Antibody Fv replacements at the surface of a Pseudomonas LOTUS domain

The surface covered by the binder ran across helices, strands and connecting loops of an OST-HTH/LOTUS domain-containing protein from an unclassified Pseudomonas. It was largely polar, with arginine, lysine and histidine side chains beside a small hydrophobic patch. All structures and outcomes here were computed rather than measured, so every effect on binding is a prediction.

Target sequence: MCCCLREAETKLAEGGWTRLEASIRWIGGTYPEQTPKRYGCSSWRHVLHESRQFEIRKFQADNERTAVWYRSKVS

Starting antibody Fv: VH: QVQLQQSGAELVRAGSSVKMSCKASGYTFTEAYYNWVKQRPGQGLEWIGYIIPEDDQTSYNEKFKGKTTLTVDRSSSTAYMQLRSLTSEDAAVYFCAREPLYVSSSSSEILNSWGQGTTLTVSS VL: DIQMTQTTSSLSASLGDRVTISCRASQDIDGDLNWYQQKPDGTVKLLIYYASKLYSGVPSRFSGSGSGTDYSLTISNLEHEDIATYFCQQDFDGPLTFGGGTKLEIK

The predicted pose of the binder on its target:
């Protein structure tokens, strides 16, 4: 379902948040068959939103460019 | 329904500063990004940056660092943009645009509400 | 920064026509592409988000498609109210960036 996004989170998180662009690259290299289309979506950001299992926030981390970040909701 | 009402047109001398406003109504002011976008005549749109009223977190396009300061007044539900050291290159229409910070079951994180724009003219 | 290119700066068509406006990103943006309409009076509103999702209240004759670096907006059955400039915009990475716009005129 959203397993690859959660696995990318465990591999790539920085201060509890995961950069979406880095997650997408990691998923594409690790699980090339996992695409947004498989979840009825047009982008991984769309998948994050539709899953309702993640928080999404834009911010600029220490001396970096603005990016889209996500993290799992605590249930 | 969210409405963004921007301040009126400005005519300002080169070298001075200007501060324009964007008043929000019809939605929770603090749970959004308030983006600012520049449009010069006959040209496209250029993103300046945003501010989040909840915690005053800002992000700036590198091109506009030093030129712009984004602030908010939570008591009046108003976002502000100040431009300093004005030149003819700053003459443009400036839009504020709102993007939800937290996604509800029926919302998406996109620039879904735009102000009417504030025209800035710079005189020599 | 991700550059967004709309190679057609203006376009003229007839009522009832179908038009397609193209937008290219300088790198893969994973479908994080939005389309905006700017009317002649300057009013801007969102049409399409996530490349292909129709925003609430937008007529179904508007549609979006594309992936990777290549995206398009299609307007079917053109009406007078469609006279506007159309901008694409990426929200994938770095500063938000917009295409240069495509001005649509109706003969």
């Amino acid at each position: 379902m959203c397993c690859c996004l959660r696995e990318a989170e465990t591999k790539l998180a920085e201060g509890g948040w995961t950069r979406l662009e880095a997650s997408i690259r990691w998923i594409g290299g690790t699980y090339p068959e996992q695409t947004p289309k498989r979840y009825g979506c047009s982008s991984w950001r769309h998948v994050l939103h539709e899953s309702r299992q993640f928080e999404i926030r834009k911010f600029q981390a220490d001396n970096e460019r603005t990016a889209v970040w996500y993290r799992s909701k605590v249930s | 329904q969210v409405q963004l009402q921007q301040s009126g047109a400005e005519l300002v001398r080169a070298g001075s500063s200007v501060k324009m406003s964007c008043k929000a109504s019809g939605y929770t002011f603090t749970e959004a990004y308030y983006n600012w976008v520049k449009q010069r005549p006959g040209q496209g749109l250029e993103w300046i940056g945003y501010i989040i009223p909840e915690d005053d977190q800002t992000s700036y396009n590198e091109k506009f660092k030093g030129k712009t300061t984004l602030t908010v007044d939570r008591s009046s539900s108003t976002a502000y943009m100040q431009l300093r050291s004005l030149t003819s290159e700053d003459a443009a229409v400036y839009f504020c645009a709102r993007e939800p910070l937290y996604v509800s079951s029926s919302s998406s994180e996109i620039l879904n509400s735009w102000g009417q724009g504030t025209t800035l003219t710079v005189s020599s | 920064d991700i550059q967004m290119t709309q190679t057609t700066s203006s376009l003229s068509a007839s009522l009832g026509d179908r038009v397609t406006i193209s937008c290219r990103a300088s790198q893969d943006i994973d479908g994080d592409l939005n389309w905006y309409q700017q009317k002649p009076d300057g009013t801007v509103k969102l049409l399409i988000y996530y490349a292909s999702k129709l925003y609430s209240g937008v007529p179904s004759r508007f549609s979006g498609s594309g992936s990777g670096t290549d995206y398009s907006l299609t307007i079917s059955n053109l009406e007078h109210e469609d006279i506007a400039t159309y901008f694409c915009q990426q929200d994938f990475d770095g500063p938000l960036t917009f295409g240069g716009g495509t001005k649509l005129e109706i003969k």

HC and LC mark the binder's heavy and light chains, each numbered sequentially rather than by an antibody scheme. Every round made replacements in the reference, the best design up to that point, and was compared with it.

Round 1 tried LC G31N/F92Y and gave a large predicted loss. In CDR-L1, G31 had only grazed target S42 and S43, while F92 in CDR-L3 had rested against target E21 and I24. The variant could not be placed reliably on the target, and the old contacts did not explain why such modest additions cost so much. The starting design remained the reference.

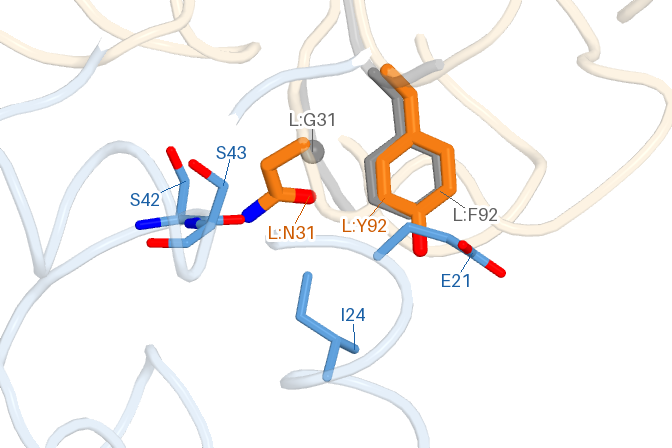
LC G31N/F92Y overlaid on the reference pose near target E21, I24, S42 and S43, with old side chains gray, new ones orange and target residues blue. Dashes in these pictures mark polar contacts in a single prediction; some don't hold up in repeat predictions, and the text doesn't count them.

In round 2, HC L101G/S105T with LC D91T ranked far worse. In CDR-H3, L101 had leaned on target R57 and the S105 backbone had hydrogen-bonded to target R52. LC D91 had formed salt bridges with target R45 and K58. No dependable new contacts emerged. Removing an acid from between two basic residues was a plausible cause, but so was losing the leucine side chain.

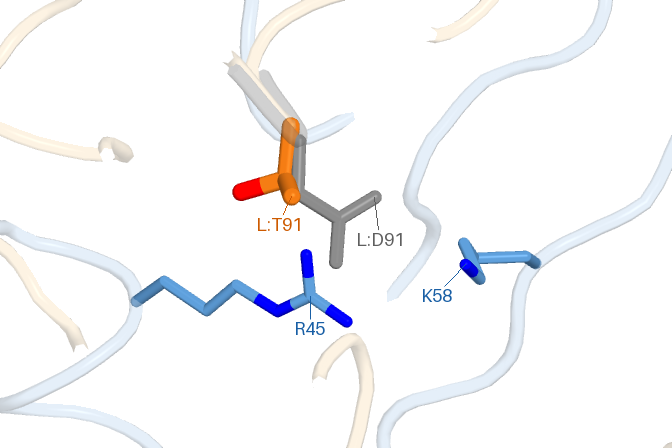
LC D91T overlaid on the reference pose, with target R45 and K58.

Round 3 combined HC E99M with LC D93M/G94Q, and computed binding went down sharply. HC E99 had paired with target R45 and K58. In CDR-L3, D93 had paired with target R65 despite lying near the like-charged target E21, and G94 had shared a main-chain hydrogen bond with target T66. The new pose was uncertain, but methionine cannot form salt bridges, and their loss may have outweighed any relief from repulsion.

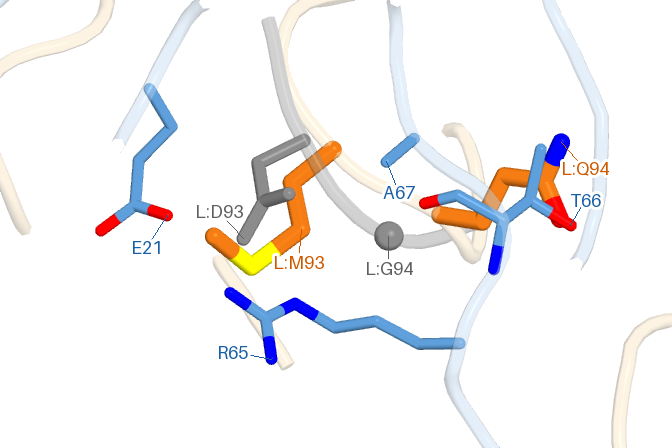
LC D93M/G94Q overlaid on the reference pose, with target E21, R65 and T66.

HC Y33S with LC D30E, in round 4, was strongly disfavored by the calculation. Y33 in CDR-H1 had lain against target K58 and hydrogen-bonded to its backbone. LC D30 had fitted against target I24, S43 and W44, bonding to the tryptophan's backbone. Serine lacks the reach of tyrosine, and glutamate may have overshot the aspartate's site, though neither idea could be checked without a reliable pose.

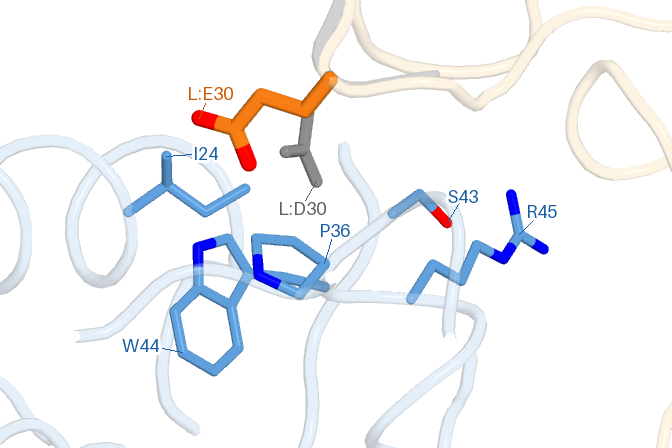
LC D30E overlaid on the reference pose, with target I24, S43 and W44.

Round 5 introduced LC D32E/D91W, which was predicted to bind far worse. Both aspartates had contacted target R45, with LC D32 also hydrogen-bonding to target S43 and LC D91 pairing with target K58. The variant's placement was unresolved. A bulky, neutral indole probably suited this basic spot poorly, although the longer acid could also have contributed.

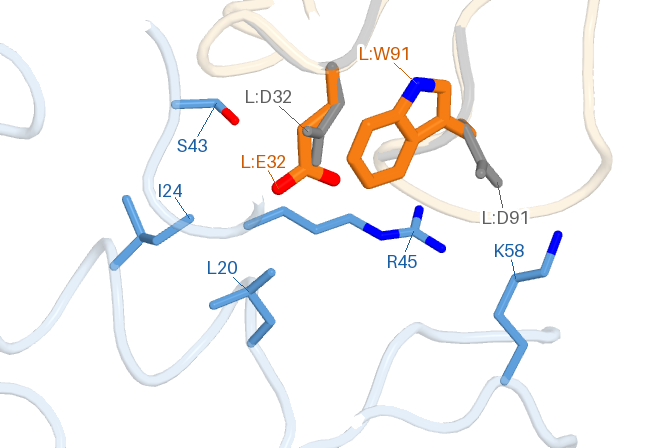
LC D32E/D91W overlaid on the reference pose, with target S43, R45 and K58.

For round 6, HC S105D with LC G94N produced a large predicted loss. Both original residues had bonded through their backbones, HC S105 to target R52 and LC G94 to target T66. An acid near an arginine might seem attractive, yet no convincing complex formed. Glycine allows tight approaches and unusual backbone angles, so its replacement may have disturbed CDR-L3.

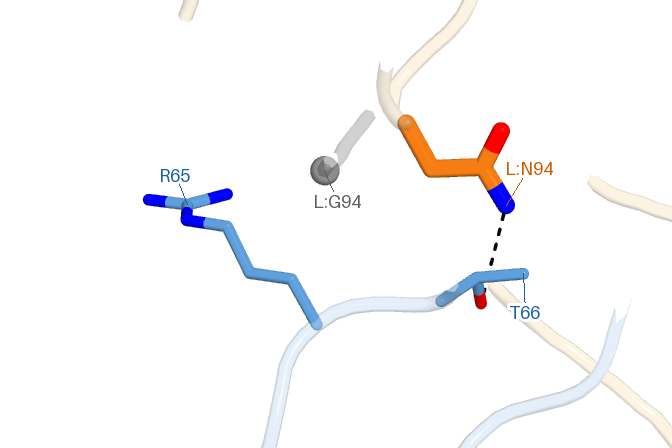
LC G94N beside target R65 and T66.

Round 7 paired HC S108A with LC Y50A/F92Q and ranked far worse. HC S108 had only brushed target H49. LC Y50, in CDR-L2, had covered target R45 and H46, and LC F92 had covered target E21 and I24. The new contacts could not be trusted, but losing two aromatic rings seemed a likelier cause than trimming the peripheral serine.

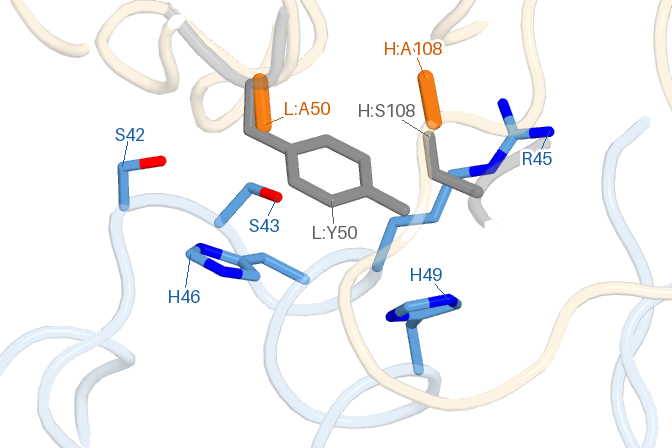
LC Y50A and HC S108A overlaid on the reference pose, with target R45, H46 and H49.

With LC D93L/G94E in round 8, computed binding went down. Leucine gave up the salt bridge to target R65, and glutamate put a long side chain where glycine had approached target T66. Moving the negative charge one position along the loop apparently did not compensate, although the resulting geometry was uncertain.

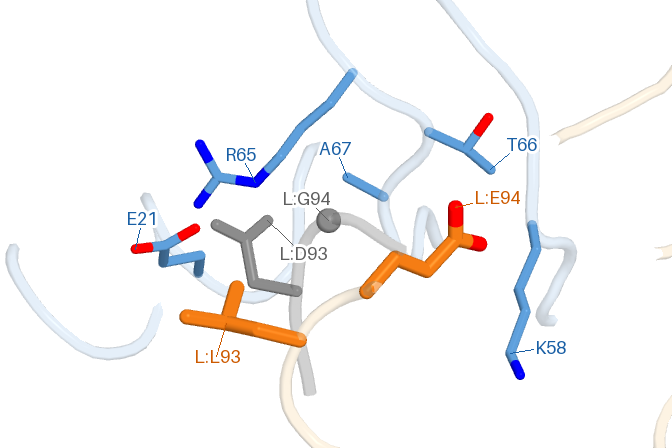
LC D93L/G94E beside target E21, K58, R65 and T66.

Round 9 brought HC Y33E/E109I together with LC F92L, and the calculation strongly disfavored it. HC E109 had made no lasting contact in this reference, whereas HC Y33 had held target K58 and LC F92 had met target E21 and I24. No clear binding mode remained. Possibly an opposite charge or a smaller hydrophobic group could not stand in for those flat rings.

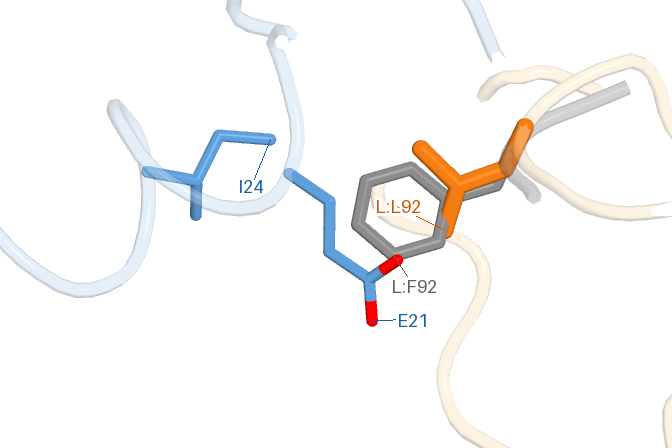
LC F92L beside target E21 and I24.

In round 10, HC S105Q with LC D93K/G94N was predicted to bind far worse. The replacements altered the residues whose backbones had bonded to target R52 and T66, and reversed the charge at LC 93. Lysine might have suited target E21 but would be expected to repel target R65. The pose was too uncertain to distinguish these effects.

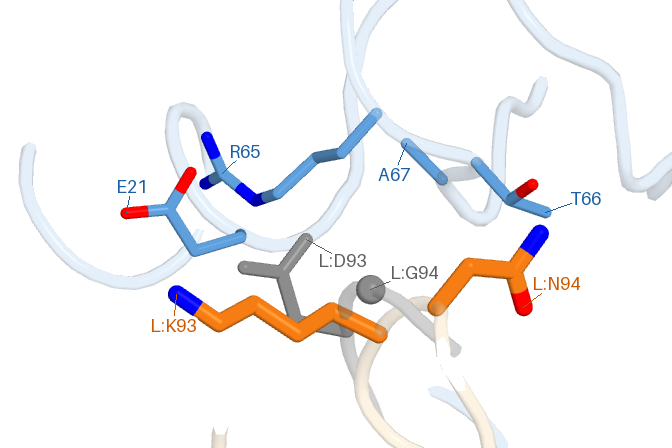
LC D93K/G94N overlaid on the reference pose, with target E21, R65 and T66.

Round 11 tried HC Y50H/S104N with LC F92Y and gave a predicted gain. In CDR-H2, H50 still lay against target K58 but lacked the tyrosine's hydrogen bond to that backbone. HC S104 had skimmed target R52, and its replacement made no persistent contact. LC Y92 kept the packing on target E21 and I24, where a ring with a polar tip was a reasonable match.

Nearby, HC S59 traded its hydrogen bond to target T66 for one to the backbone of target Q60, and now packed against the threonine. HC S105 gained a hydrogen bond to target R52, while HC L101 lost its packing on target R57. The gain may have come from this resettling and could not be assigned to one replacement. All three were carried forward in the new reference.

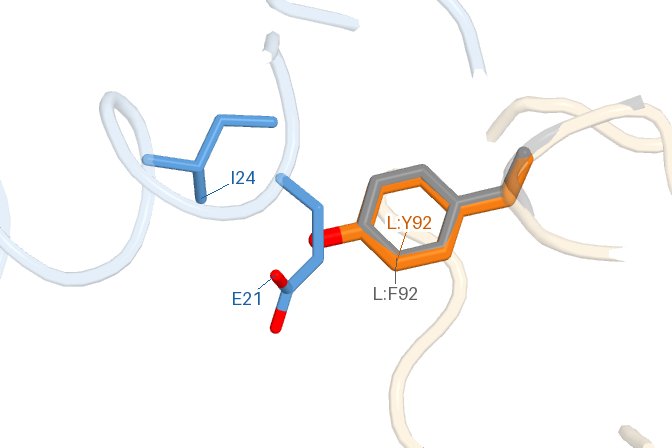
LC F92Y beside target E21 and I24.

HC Y33D with LC Y50N/D93R, in round 12, ranked far worse. The binder adopted a different pose, in which HC D33 formed salt bridges with target R45 and K58 in place of the tyrosine's packing and hydrogen bond. LC N50 kept none of its predecessor's contacts with target S42, H46 and H49. LC R93 lay against target N63, without the former salt bridge to target R65. The new charge pairs apparently did not repay those losses.

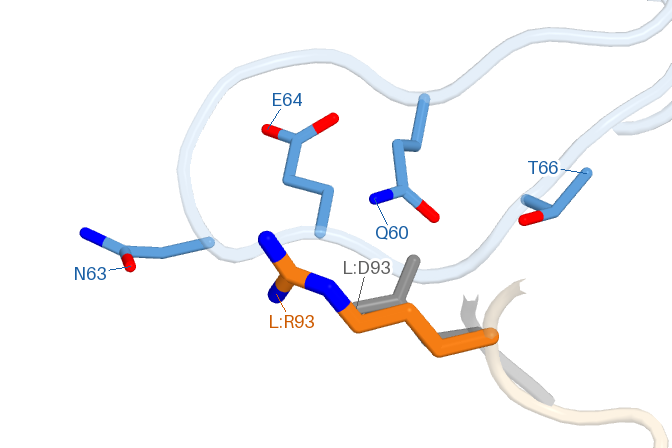
LC D93R near target Q60, N63, E64 and T66, with the old binder overlaid on the new pose.

Round 13 combined HC S108I with LC G31N, and computed binding went up. HC 108 had no stable target contact before or after. LC N31 hydrogen-bonded to the backbone of target S42, which glycine had scarcely reached, while LC Y50 lost its own bond to that serine. The HC E109 backbone gained a bond to target R45. Two recent additions disappeared: the packing of HC S59 on target T66 and the HC S105 bond to target R52.

The asparagine's new bond was a plausible contributor, though the isoleucine could have reshaped CDR-H3. Both replacements entered the reference. It now contained LC G31N/F92Y, the pair strongly disfavored in round 1, suggesting that their effect depended on the accompanying HC residues.

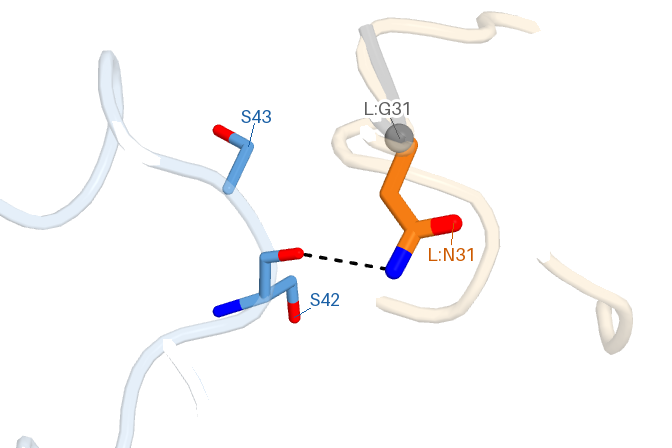
LC G31N beside target S42 and S43.

In round 14, HC S107T with LC D30W was disfavored by the calculation. Neither residue at HC 107 engaged the target consistently. LC W30 still packed against target I24 and W44 and reached target P36, but lost the contact with target S43 and the bond to the target W44 backbone. HC E109 also lost its hydrogen bond and salt bridge to target R45. Extra hydrophobic surface seemed a poor exchange for these polar interactions.

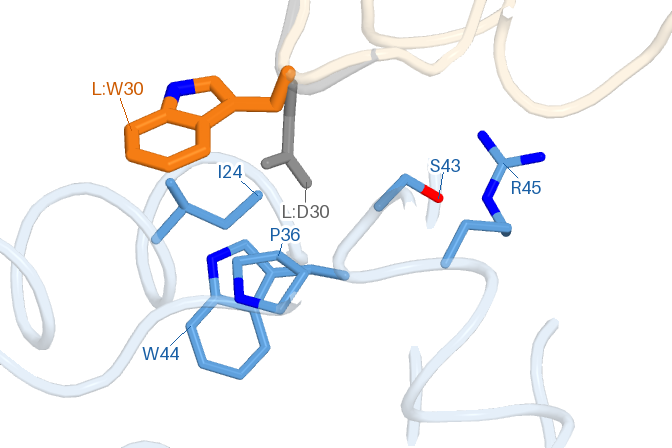
LC D30W beside target I24, P36, S43 and W44.

Round 15 introduced HC Y33R/I52T with LC D93V, for a large predicted loss. HC I52 had made only glancing contact with target R57. Arginine brought positive charge to where HC Y33 had held target K58, and valine removed the acidic partner of target R65. Both changes probably worsened the charge match, although no trustworthy pose was available to show it.

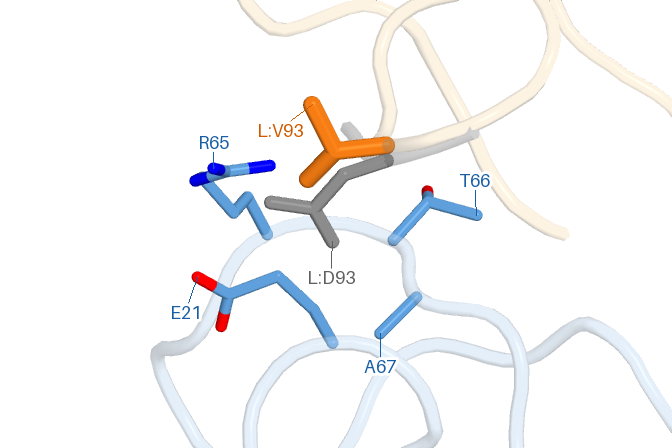
LC D93V overlaid on the reference pose, with target E21, R65 and T66.

HC L101F with LC Y50H, in round 16, was predicted to bind far worse. In the reference, HC L101 had just reached target I56 and LC Y50 had rested on target H46. The variant's position was ill defined, and these sparse contacts did not explain the size of the loss.

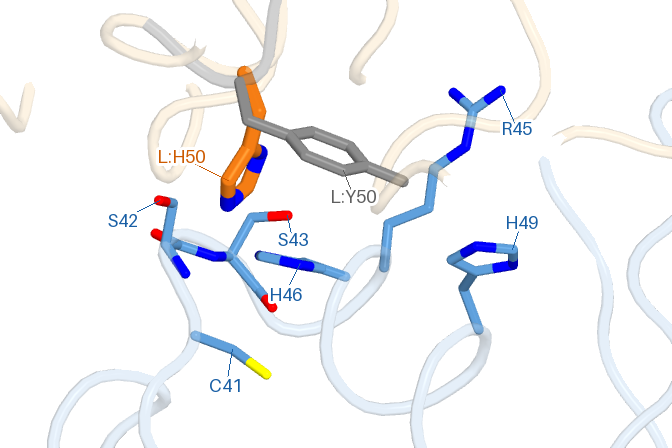
LC Y50H overlaid on the reference pose, with target S42, R45, H46 and H49.

Round 17 tried HC S107G/E109R, and computed binding went down steeply. HC S107 had no regular partner, but HC E109 had held target R45 through both a salt bridge and a backbone hydrogen bond, while touching target I56. The new arrangement was unresolved. Repulsion between arginines was a likely factor, and glycine may also have loosened the loop.

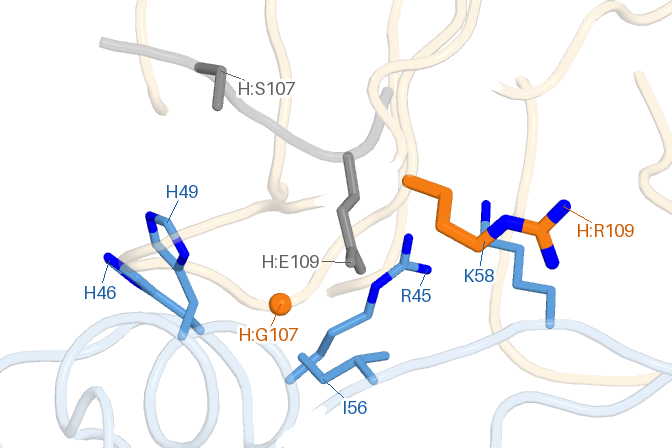
HC S107G/E109R overlaid on the reference pose, with target R45, I56 and K58.

The best design overall was the reference established in round 13, carrying HC Y50H/S104N/S108I and LC G31N/F92Y. It ranked far better than the start, and its interface was predicted with moderate confidence.

Final sequence: VH: QVQLQQSGAELVRAGSSVKMSCKASGYTFTEAYYNWVKQRPGQGLEWIGHIIPEDDQTSYNEKFKGKTTLTVDRSSSTAYMQLRSLTSEDAAVYFCAREPLYVNSSSIEILNSWGQGTTLTVSS VL: DIQMTQTTSSLSASLGDRVTISCRASQDIDNDLNWYQQKPDGTVKLLIYYASKLYSGVPSRFSGSGSGTDYSLTISNLEHEDIATYFCQQDYDGPLTFGGGTKLEIK

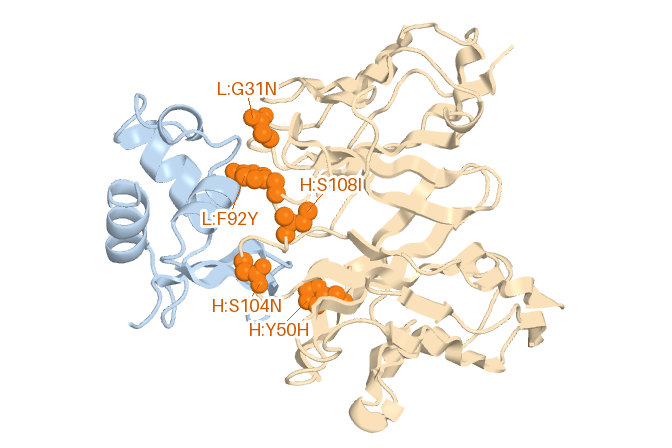
The whole final complex, with the target pale blue, the binder pale orange and side chains that differ from the start as orange spheres.

Taken together, the predictions favored acids facing the target's basic residues: LC D91 and HC E109 at target R45, LC D91 and HC E99 at target K58, HC D55 at target R57, and LC D93 at target R65. Rings flanked these pairs, with HC Y33 and H50 on target K58, LC Y50 on target H46, and LC Y92 on target E21 and I24. Short polar side chains at LC 30 to 32 suited the target stretch from S42 to R45, and glycine at LC 94 suited the backbone approach to target T66.

The calculation disfavored designs that neutralized or reversed the interface acids, lengthened the CDR-L1 aspartates, replaced HC Y33, LC Y50 or LC G94, or removed the ring at LC 92. Because every round changed several residues, these preferences were inferred from combinations. They pointed toward preserving the charged and aromatic core while exploring conservative ring replacements and lightly engaged positions at its rim.